# A nanobody against a Nif-specific regulatory protein

Our target was a sigma 54-family Nif-specific regulatory protein from Desulfotignum, possibly just one domain of it.

Target sequence: MAHQLTSITGIVIPASWDTSGAILGSAIVTFDEDIVTVADTRAGRLLLQHLRKTVTVRGTLTTGTGSKTIEVLDFHLSNPGDAA

The binder was a 119-residue nanobody.

Starting sequence: QVQLVESGGGLVQAGGSLRLSCAASGYTSSIDFMGWYRQAPGKERELVAGILFFVPYTYYADSVKGRFTISRDNAKNTVYLQMNSLKPEDTAVYYCAANSFGYGSKSYWGQGTQVTVSS

Predicted structure:
Amino acid sequence: MAHQLTSITGIVIPASWDTSGAILGSAIVTFDEDIVTVADTRAGRLLLQHLRKTVTVRGTLTTGTGSKTIEVLDFHLSNPGDAA
Amino acid sequence: QVQLVESGGGLVQAGGSLRLSCAASGYTSSIDFMGWYRQAPGKERELVAGILFFVPYTYYADSVKGRFTISRDNAKNTVYLQMNSLKPEDTAVYYCAANSFGYGSKSYWGQGTQVTVSS
Repeated sequence: MAHQLTSITGIVIPASWDTSGAILGSAIVTFDEDIVTVADTRAGRLLLQHLRKTVTVRGTLTTGTGSKTIEVLDFHLSNPGDAA
Repeated sequence: QVQLVESGGGLVQAGGSLRLSCAASGYTSSIDFMGWYRQAPGKERELVAGILFFVPYTYYADSVKGRFTISRDNAKNTVYLQMNSLKPEDTAVYYCAANSFGYGSKSYWGQGTQVTVSS
């Protein structure tokens, strides 16, 4: 399975919750309106501190049937319009 | 600083419909997300549907997709949950929740409204 490092720019949104209502996981909504789920890793969980912000995320993208997931290597905050 | 008031619960026959409302008041300009949770007796609370205020994104639990619709009325700071094709397993207390994601992020909860679906 060939995985390339991919760079994705978009807005951080919540994507999973626990039973108390706390946000457990996030996704990136790209400007093309793709939704890419953020894998539950230490680097990925840091994105929970940046809900509603625009980020550029670098990592390994996995595409399943009707789903996309990124395993985050690193990220930085970015302005809307900095997208590649 | 945000108060949530639910309404619209009640008793309905299986196959029927109900529309829940959640009115937000107070410092509502900071709300980024509103959603509906439900909790049936002896079960864990679950997020049923949610709507984001800063992107056009709605969320639905698999168990309600195609039957429930969340919508928002910006003029009234109100979200609605239209519940169609109701089943006895939808019986629960339904809670409205709101989140702000900015500085000092906060969660707000209503007191809940009972929905009972009879067979």

The site comprised target strands carrying I11 to A15, W17, V29, E33, I35 and R52, and loops carrying D18 to G21, I23 and L51. Numbering runs sequentially along each chain, with no antibody scheme. All structures and binding effects here were computed, and none were measured. Each design was built by mutating the best nanobody so far, the parent sequence, and was compared with it.

## CDR3 and the target's I23

We began with N99Q/S105N, at CDR3 positions that had no stable contact with the target. This design was predicted to bind better and became the parent sequence. Q99 hydrogen-bonded to the target's W17 and G21 backbone, while N105 grazed target L48 and L51. Binder Y59 also gained a hydrogen bond to the target's P14 backbone, and Y57 left target I13. Glutamine's extra methylene probably brought its amide within reach of partners, although the pair could not be separated here.

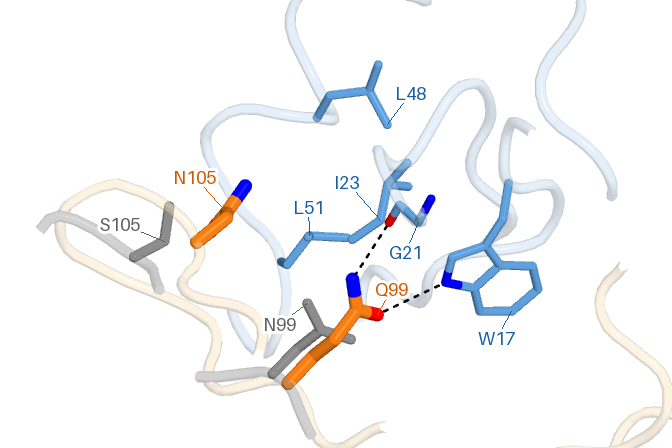
N99Q/S105N beside target W17, G21, I23, L48 and L51, with old side chains gray, new ones orange and target residues blue. Dashes in these pictures mark polar contacts in a single prediction; only those that persist from model to model count as bonds in the text.

F101Y added a hydroxyl to a CDR3 ring that lay against target P14, I23, L51 and R52. The modelled interaction stayed about the same, and the parent sequence was retained. Tyrosine lost R52 but kept the other contacts, suggesting that the hydroxyl was tolerated without adding anything useful.

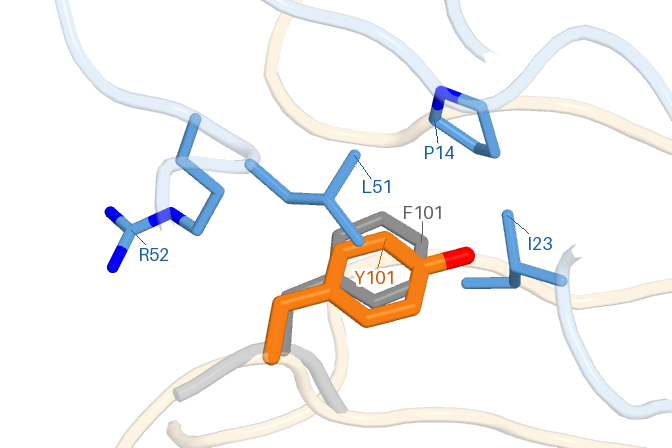
F101Y with target P14, I23, L51 and R52.

## Around the target's R52, P14 and G21

In CDR1, D32 formed a salt bridge with target R52. D32Q/N105M removed that charge and also replaced the CDR3 asparagine that brushed target L48 and L51. The design was predicted to bind worse and was dropped. Q32 still touched R52 but had no salt bridge, and M105 settled on target I23. The missing charge pair was a plausible cause, though methionine may have contributed.

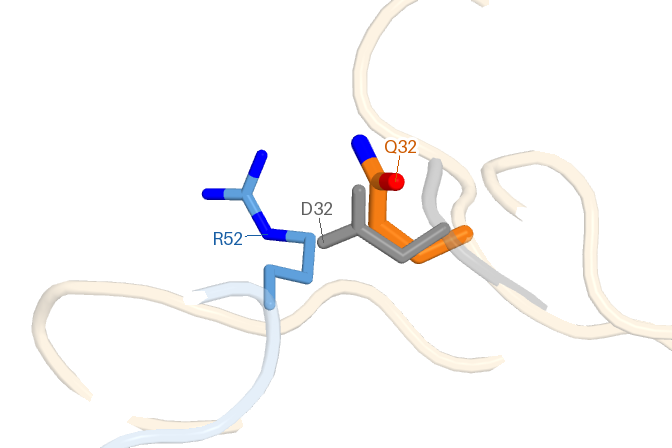
D32Q with target R52.

Next, L52F enlarged the CDR2 leucine that rested on target I13 and P14. The modelled interaction got weaker, so leucine stayed. The ring additionally reached target W17, but binder Y59 lost its hold on W17 and the P14 backbone, and binder Y37 left target G21. The extra bulk seemed to come at its neighbours' expense.

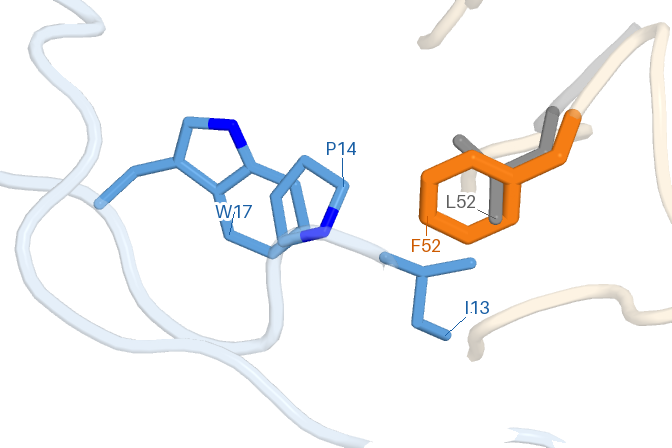
L52F with target I13, P14 and W17.

T58R/S107V changed a CDR2 threonine with no lasting target contact and a CDR3 serine that only skimmed target G21. This pair was expected to help, and it was carried forward. V107 packed against G21, and binder Q99 and N105 both met target I23. Binder Y57 regained target I13, while Y59 lost its backbone hydrogen bond. Glycine leaves a flat surface that valine may cover well, but an indirect effect of R58, which made no steady contact, remained possible.

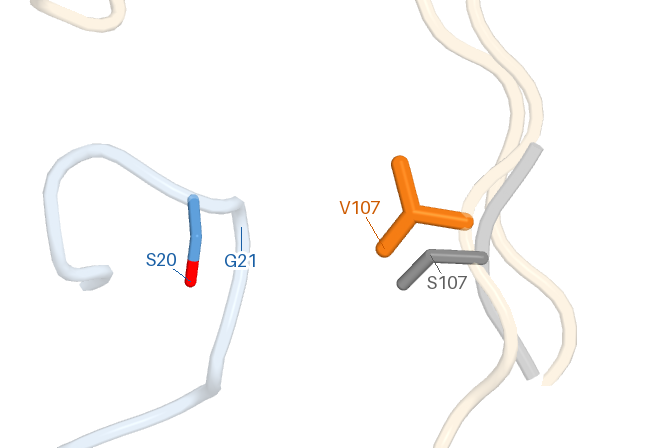
S107V with target S20 and G21.

Back in CDR3, F101W put a larger ring where phenylalanine touched target P14, I23, L51 and R52. Predicted binding became far worse, and the mutation was discarded. Tryptophan lost R52, and binder Q99 and N105 came away from I23. Tyrosine had lost R52 at no apparent cost, so the likelier problem was an indole large enough to disturb the loop.

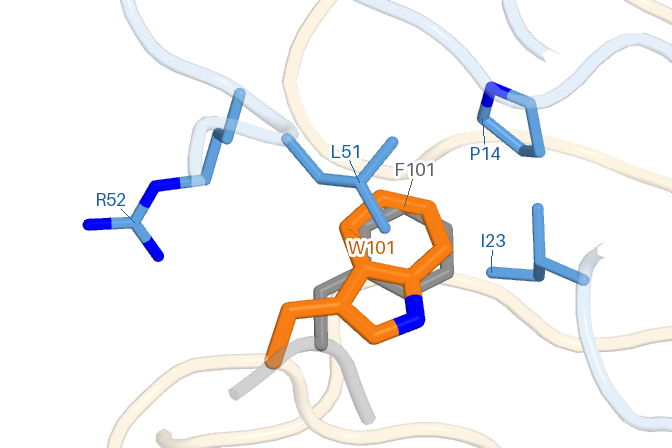
F101W with target P14, I23, L51 and R52.

F33L/L52A shrank both CDR1's F33, which lay on target W17, and CDR2's L52, which covered target I13 and P14. The modelled interaction weakened, and the parent sequence stood. L33 shifted to P14 and A52 made no stable contact, though binder P56 picked up target E33. Less hydrophobic surface was probably buried, but neither mutation could be blamed individually.

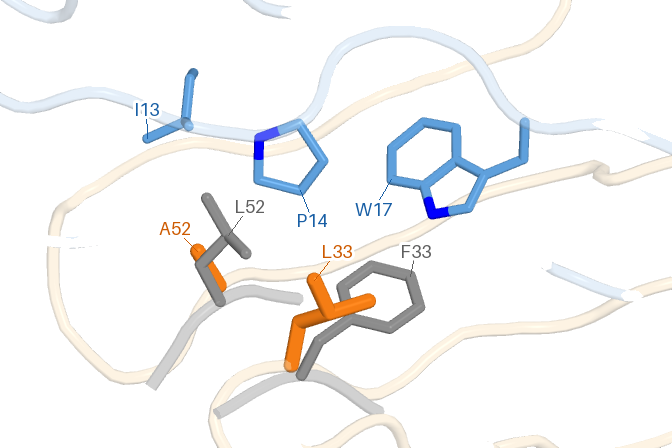
F33L/L52A with target I13, P14 and W17.

## CDR2 and the target strand from I11 to W17

F54Y/F101Y added hydroxyls to CDR2's F54, which packed against target I11, I13 and R52, and to F101, on target P14, I23, L51 and R52. The combination was expected to hurt and was not kept. Both rings held their contacts, and Y54 even hydrogen-bonded to the target's V12 backbone. However, binder Q99 lost its bond to target W17, and N105 left I23. Those losses may have outweighed the gain.

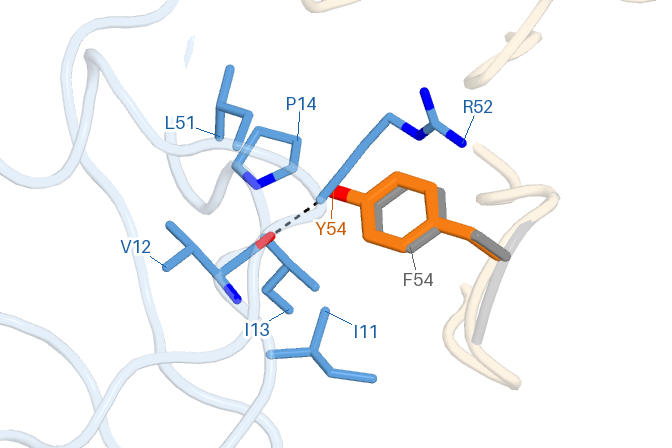
F54Y with target I11, V12, I13, P14, L51 and R52.

D32E/Y59N lengthened the acid paired with target R52 and replaced a CDR2 tyrosine lying on target W17. This design was predicted to bind worse, so it was set aside. E32 kept the salt bridge and N59 still touched W17, leaving no obvious explanation in the contacts. A small amide may cover tryptophan poorly, or the longer acid may fit less well.

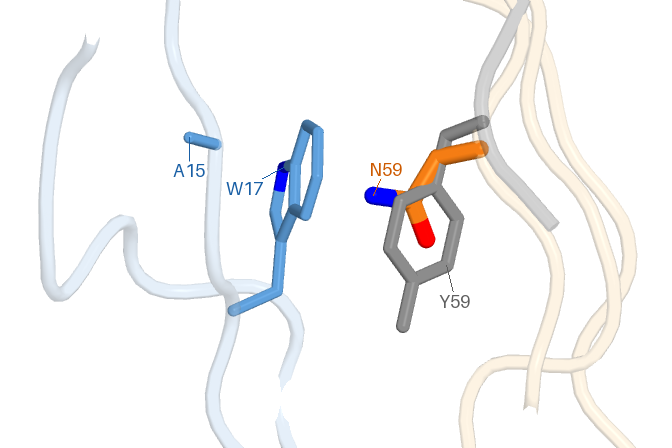
Y59N with target A15 and W17.

With D32M/L52I, the binder's salt-bridge partner for target R52 became neutral, and its leucine on target I13 and P14 became beta-branched. The modelled interaction again got weaker, and the parent sequence remained. I52 kept its contacts, and neighbouring V55 and P56 gained some, but M32 could only pack against R52. As with glutamine, the lost charge was a reasonable suspect, though not an isolated one.

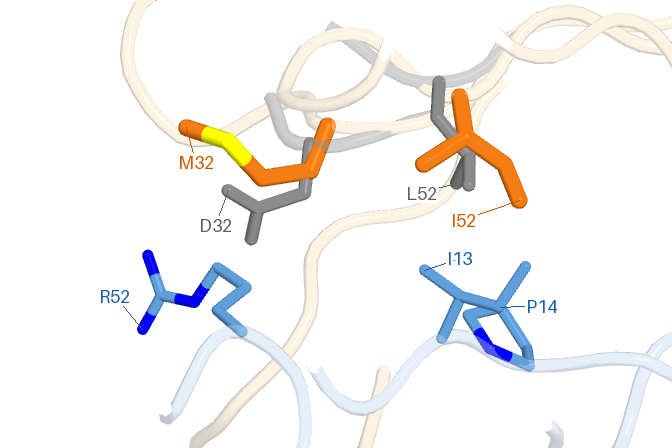
D32M/L52I with target I13, P14 and R52.

## The target's W17 loop and the hydrophobic strands

Q99N/V107I shortened the CDR3 glutamine that hydrogen-bonded to target W17 and G21 and touched I23, and enlarged the valine on G21. The design was predicted to bind far worse and was abandoned. I107 stayed on G21, but N99 made only glancing contact with G21 and I23, without the hydrogen bonds. Binder F101 and N105 also lost contacts. The shorter amide apparently could not reach, although isoleucine's share was unknown.

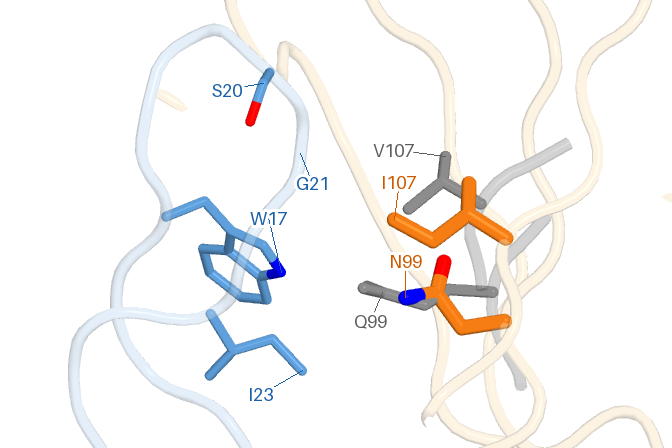
Q99N/V107I with target W17, S20, G21 and I23.

F54Y/Y59L altered the CDR2 rings lying on target I11, I13 and R52 and on target W17, respectively. Predicted binding was essentially unchanged, so the parent sequence stayed. Y54 again bonded to the target's V12 backbone, and L59 maintained contact with W17. Either both mutations were tolerated or their effects cancelled. A new hydrogen bond may yield little when its partners must first shed water.

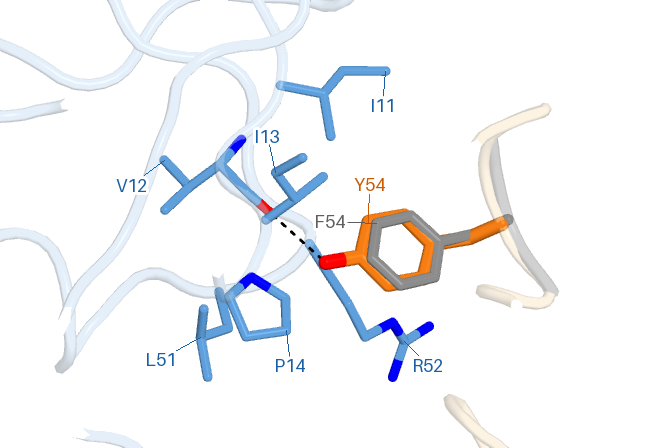
F54Y with target I11, V12, I13, P14, L51 and R52.

Y57V trimmed a CDR2 tyrosine that packed against target I13 and I35. The modelled interaction got stronger, and this became the parent sequence. Valine preserved those contacts, while binder V55 reached target V29 and binder Y59 packed on target P14 and recovered its backbone hydrogen bond. The compact side chain probably let CDR2 seat more closely against the strands.

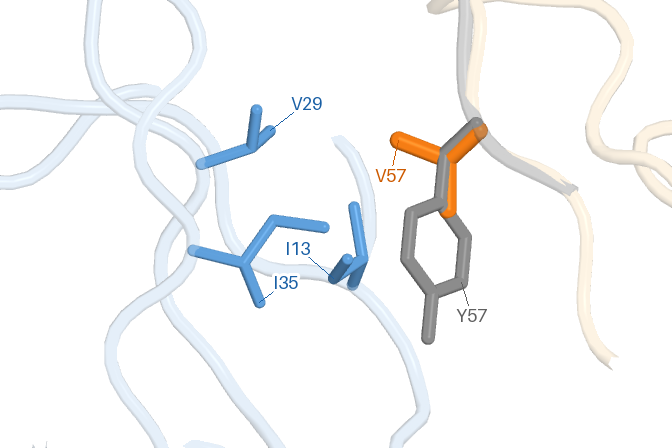
Y57V with target I13, V29 and I35.

F54I/N105V replaced the CDR2 ring on target I11, I13 and R52, along with the CDR3 asparagine on target I23. The pair was expected to hurt greatly and was not adopted. V105 still met I23, but I54 kept only R52, and binder V55 lost I11. This pointed toward position 54, where isoleucine seemed unable to span a patch that either aromatic ring had covered, though V105 was not tested alone.

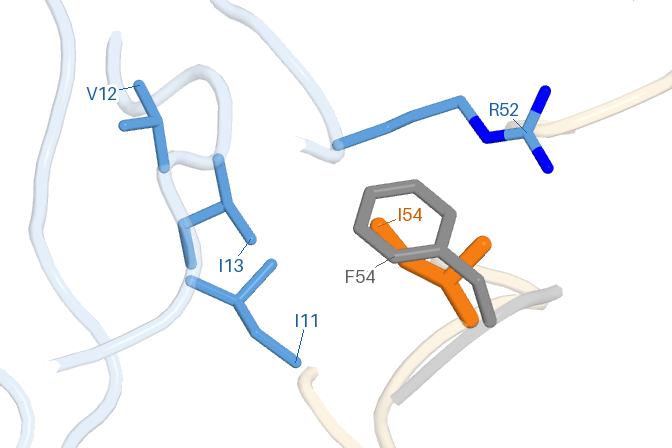
F54I with target I11, V12, I13 and R52.

Q99V changed only the CDR3 glutamine, with its hydrogen bonds to target W17 and G21 and its packing on I23. Predicted binding fell sharply, so glutamine was retained. Valine made no stable target contact, binder V107 left G21, and even V55 and V57 in CDR2 lost contacts. This single mutation suggested that glutamine's reach and polar tip helped position the wider interface.

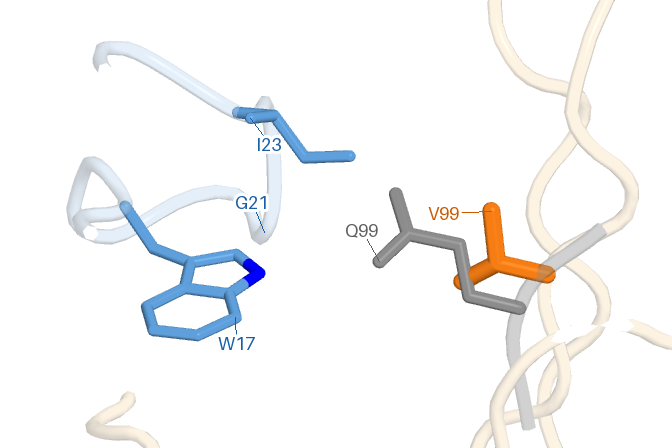
Q99V with target W17, G21 and I23.

Q99H/V107I exchanged that same glutamine, bound to target W17, G21 and I23, and the valine resting on G21. The design was predicted to bind worse and was passed over. H99 and I107 both packed on G21, but the hydrogen bonds were gone, and framework W109 left target S20. Histidine can hydrogen-bond, yet its rigid ring probably could not copy the amide's geometry. Isoleucine's role again remained unresolved.

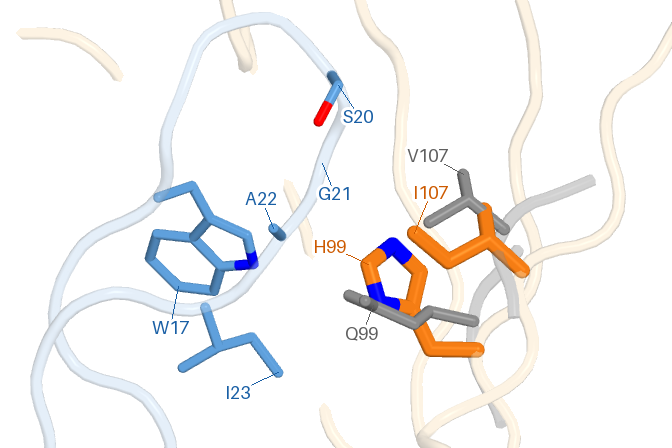
Q99H/V107I with target W17, S20, G21, A22 and I23.

## What this target wants from a binder

The best design overall carried Y57V/T58R/N99Q/S105N/S107V. It was predicted to bind far better than the starting nanobody, with a confidently modelled interface.

Final sequence: QVQLVESGGGLVQAGGSLRLSCAASGYTSSIDFMGWYRQAPGKERELVAGILFFVPVRYYADSVKGRFTISRDNAKNTVYLQMNSLKPEDTAVYYCAAQSFGYGNKVYWGQGTQVTVSS

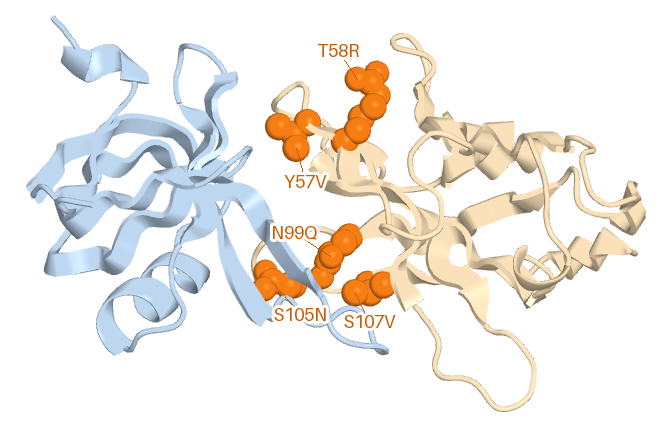
The final complex, with the target pale blue, the binder pale orange and side chains that differ from the start as orange spheres.

The predictions favored hydrophobic cover fitted to the target's strands, held by well-placed polar contacts. The clearest preferences, from single mutations, were glutamine at binder position 99 for target W17 and the G21 backbone, valine at 57 on target I13 and I35, leucine at 52 on target I13 and P14, and a phenylalanine-sized ring at 101 against target P14, I23 and L51.

Paired mutations gave softer support for aspartate at binder position 32 opposite target R52, an aromatic ring at 54 over target I11 and I13, sizeable hydrophobic side chains at 33 and 59 on target W17, and valine at 107 on target G21.

The predictions argued against extra bulk at binder positions 52 and 101, against shortening or stiffening the side chain at 99, and, less firmly, against losing the charge at 32 or the ring at 54. A new contact was of little predicted value when it came with the loss of established ones nearby.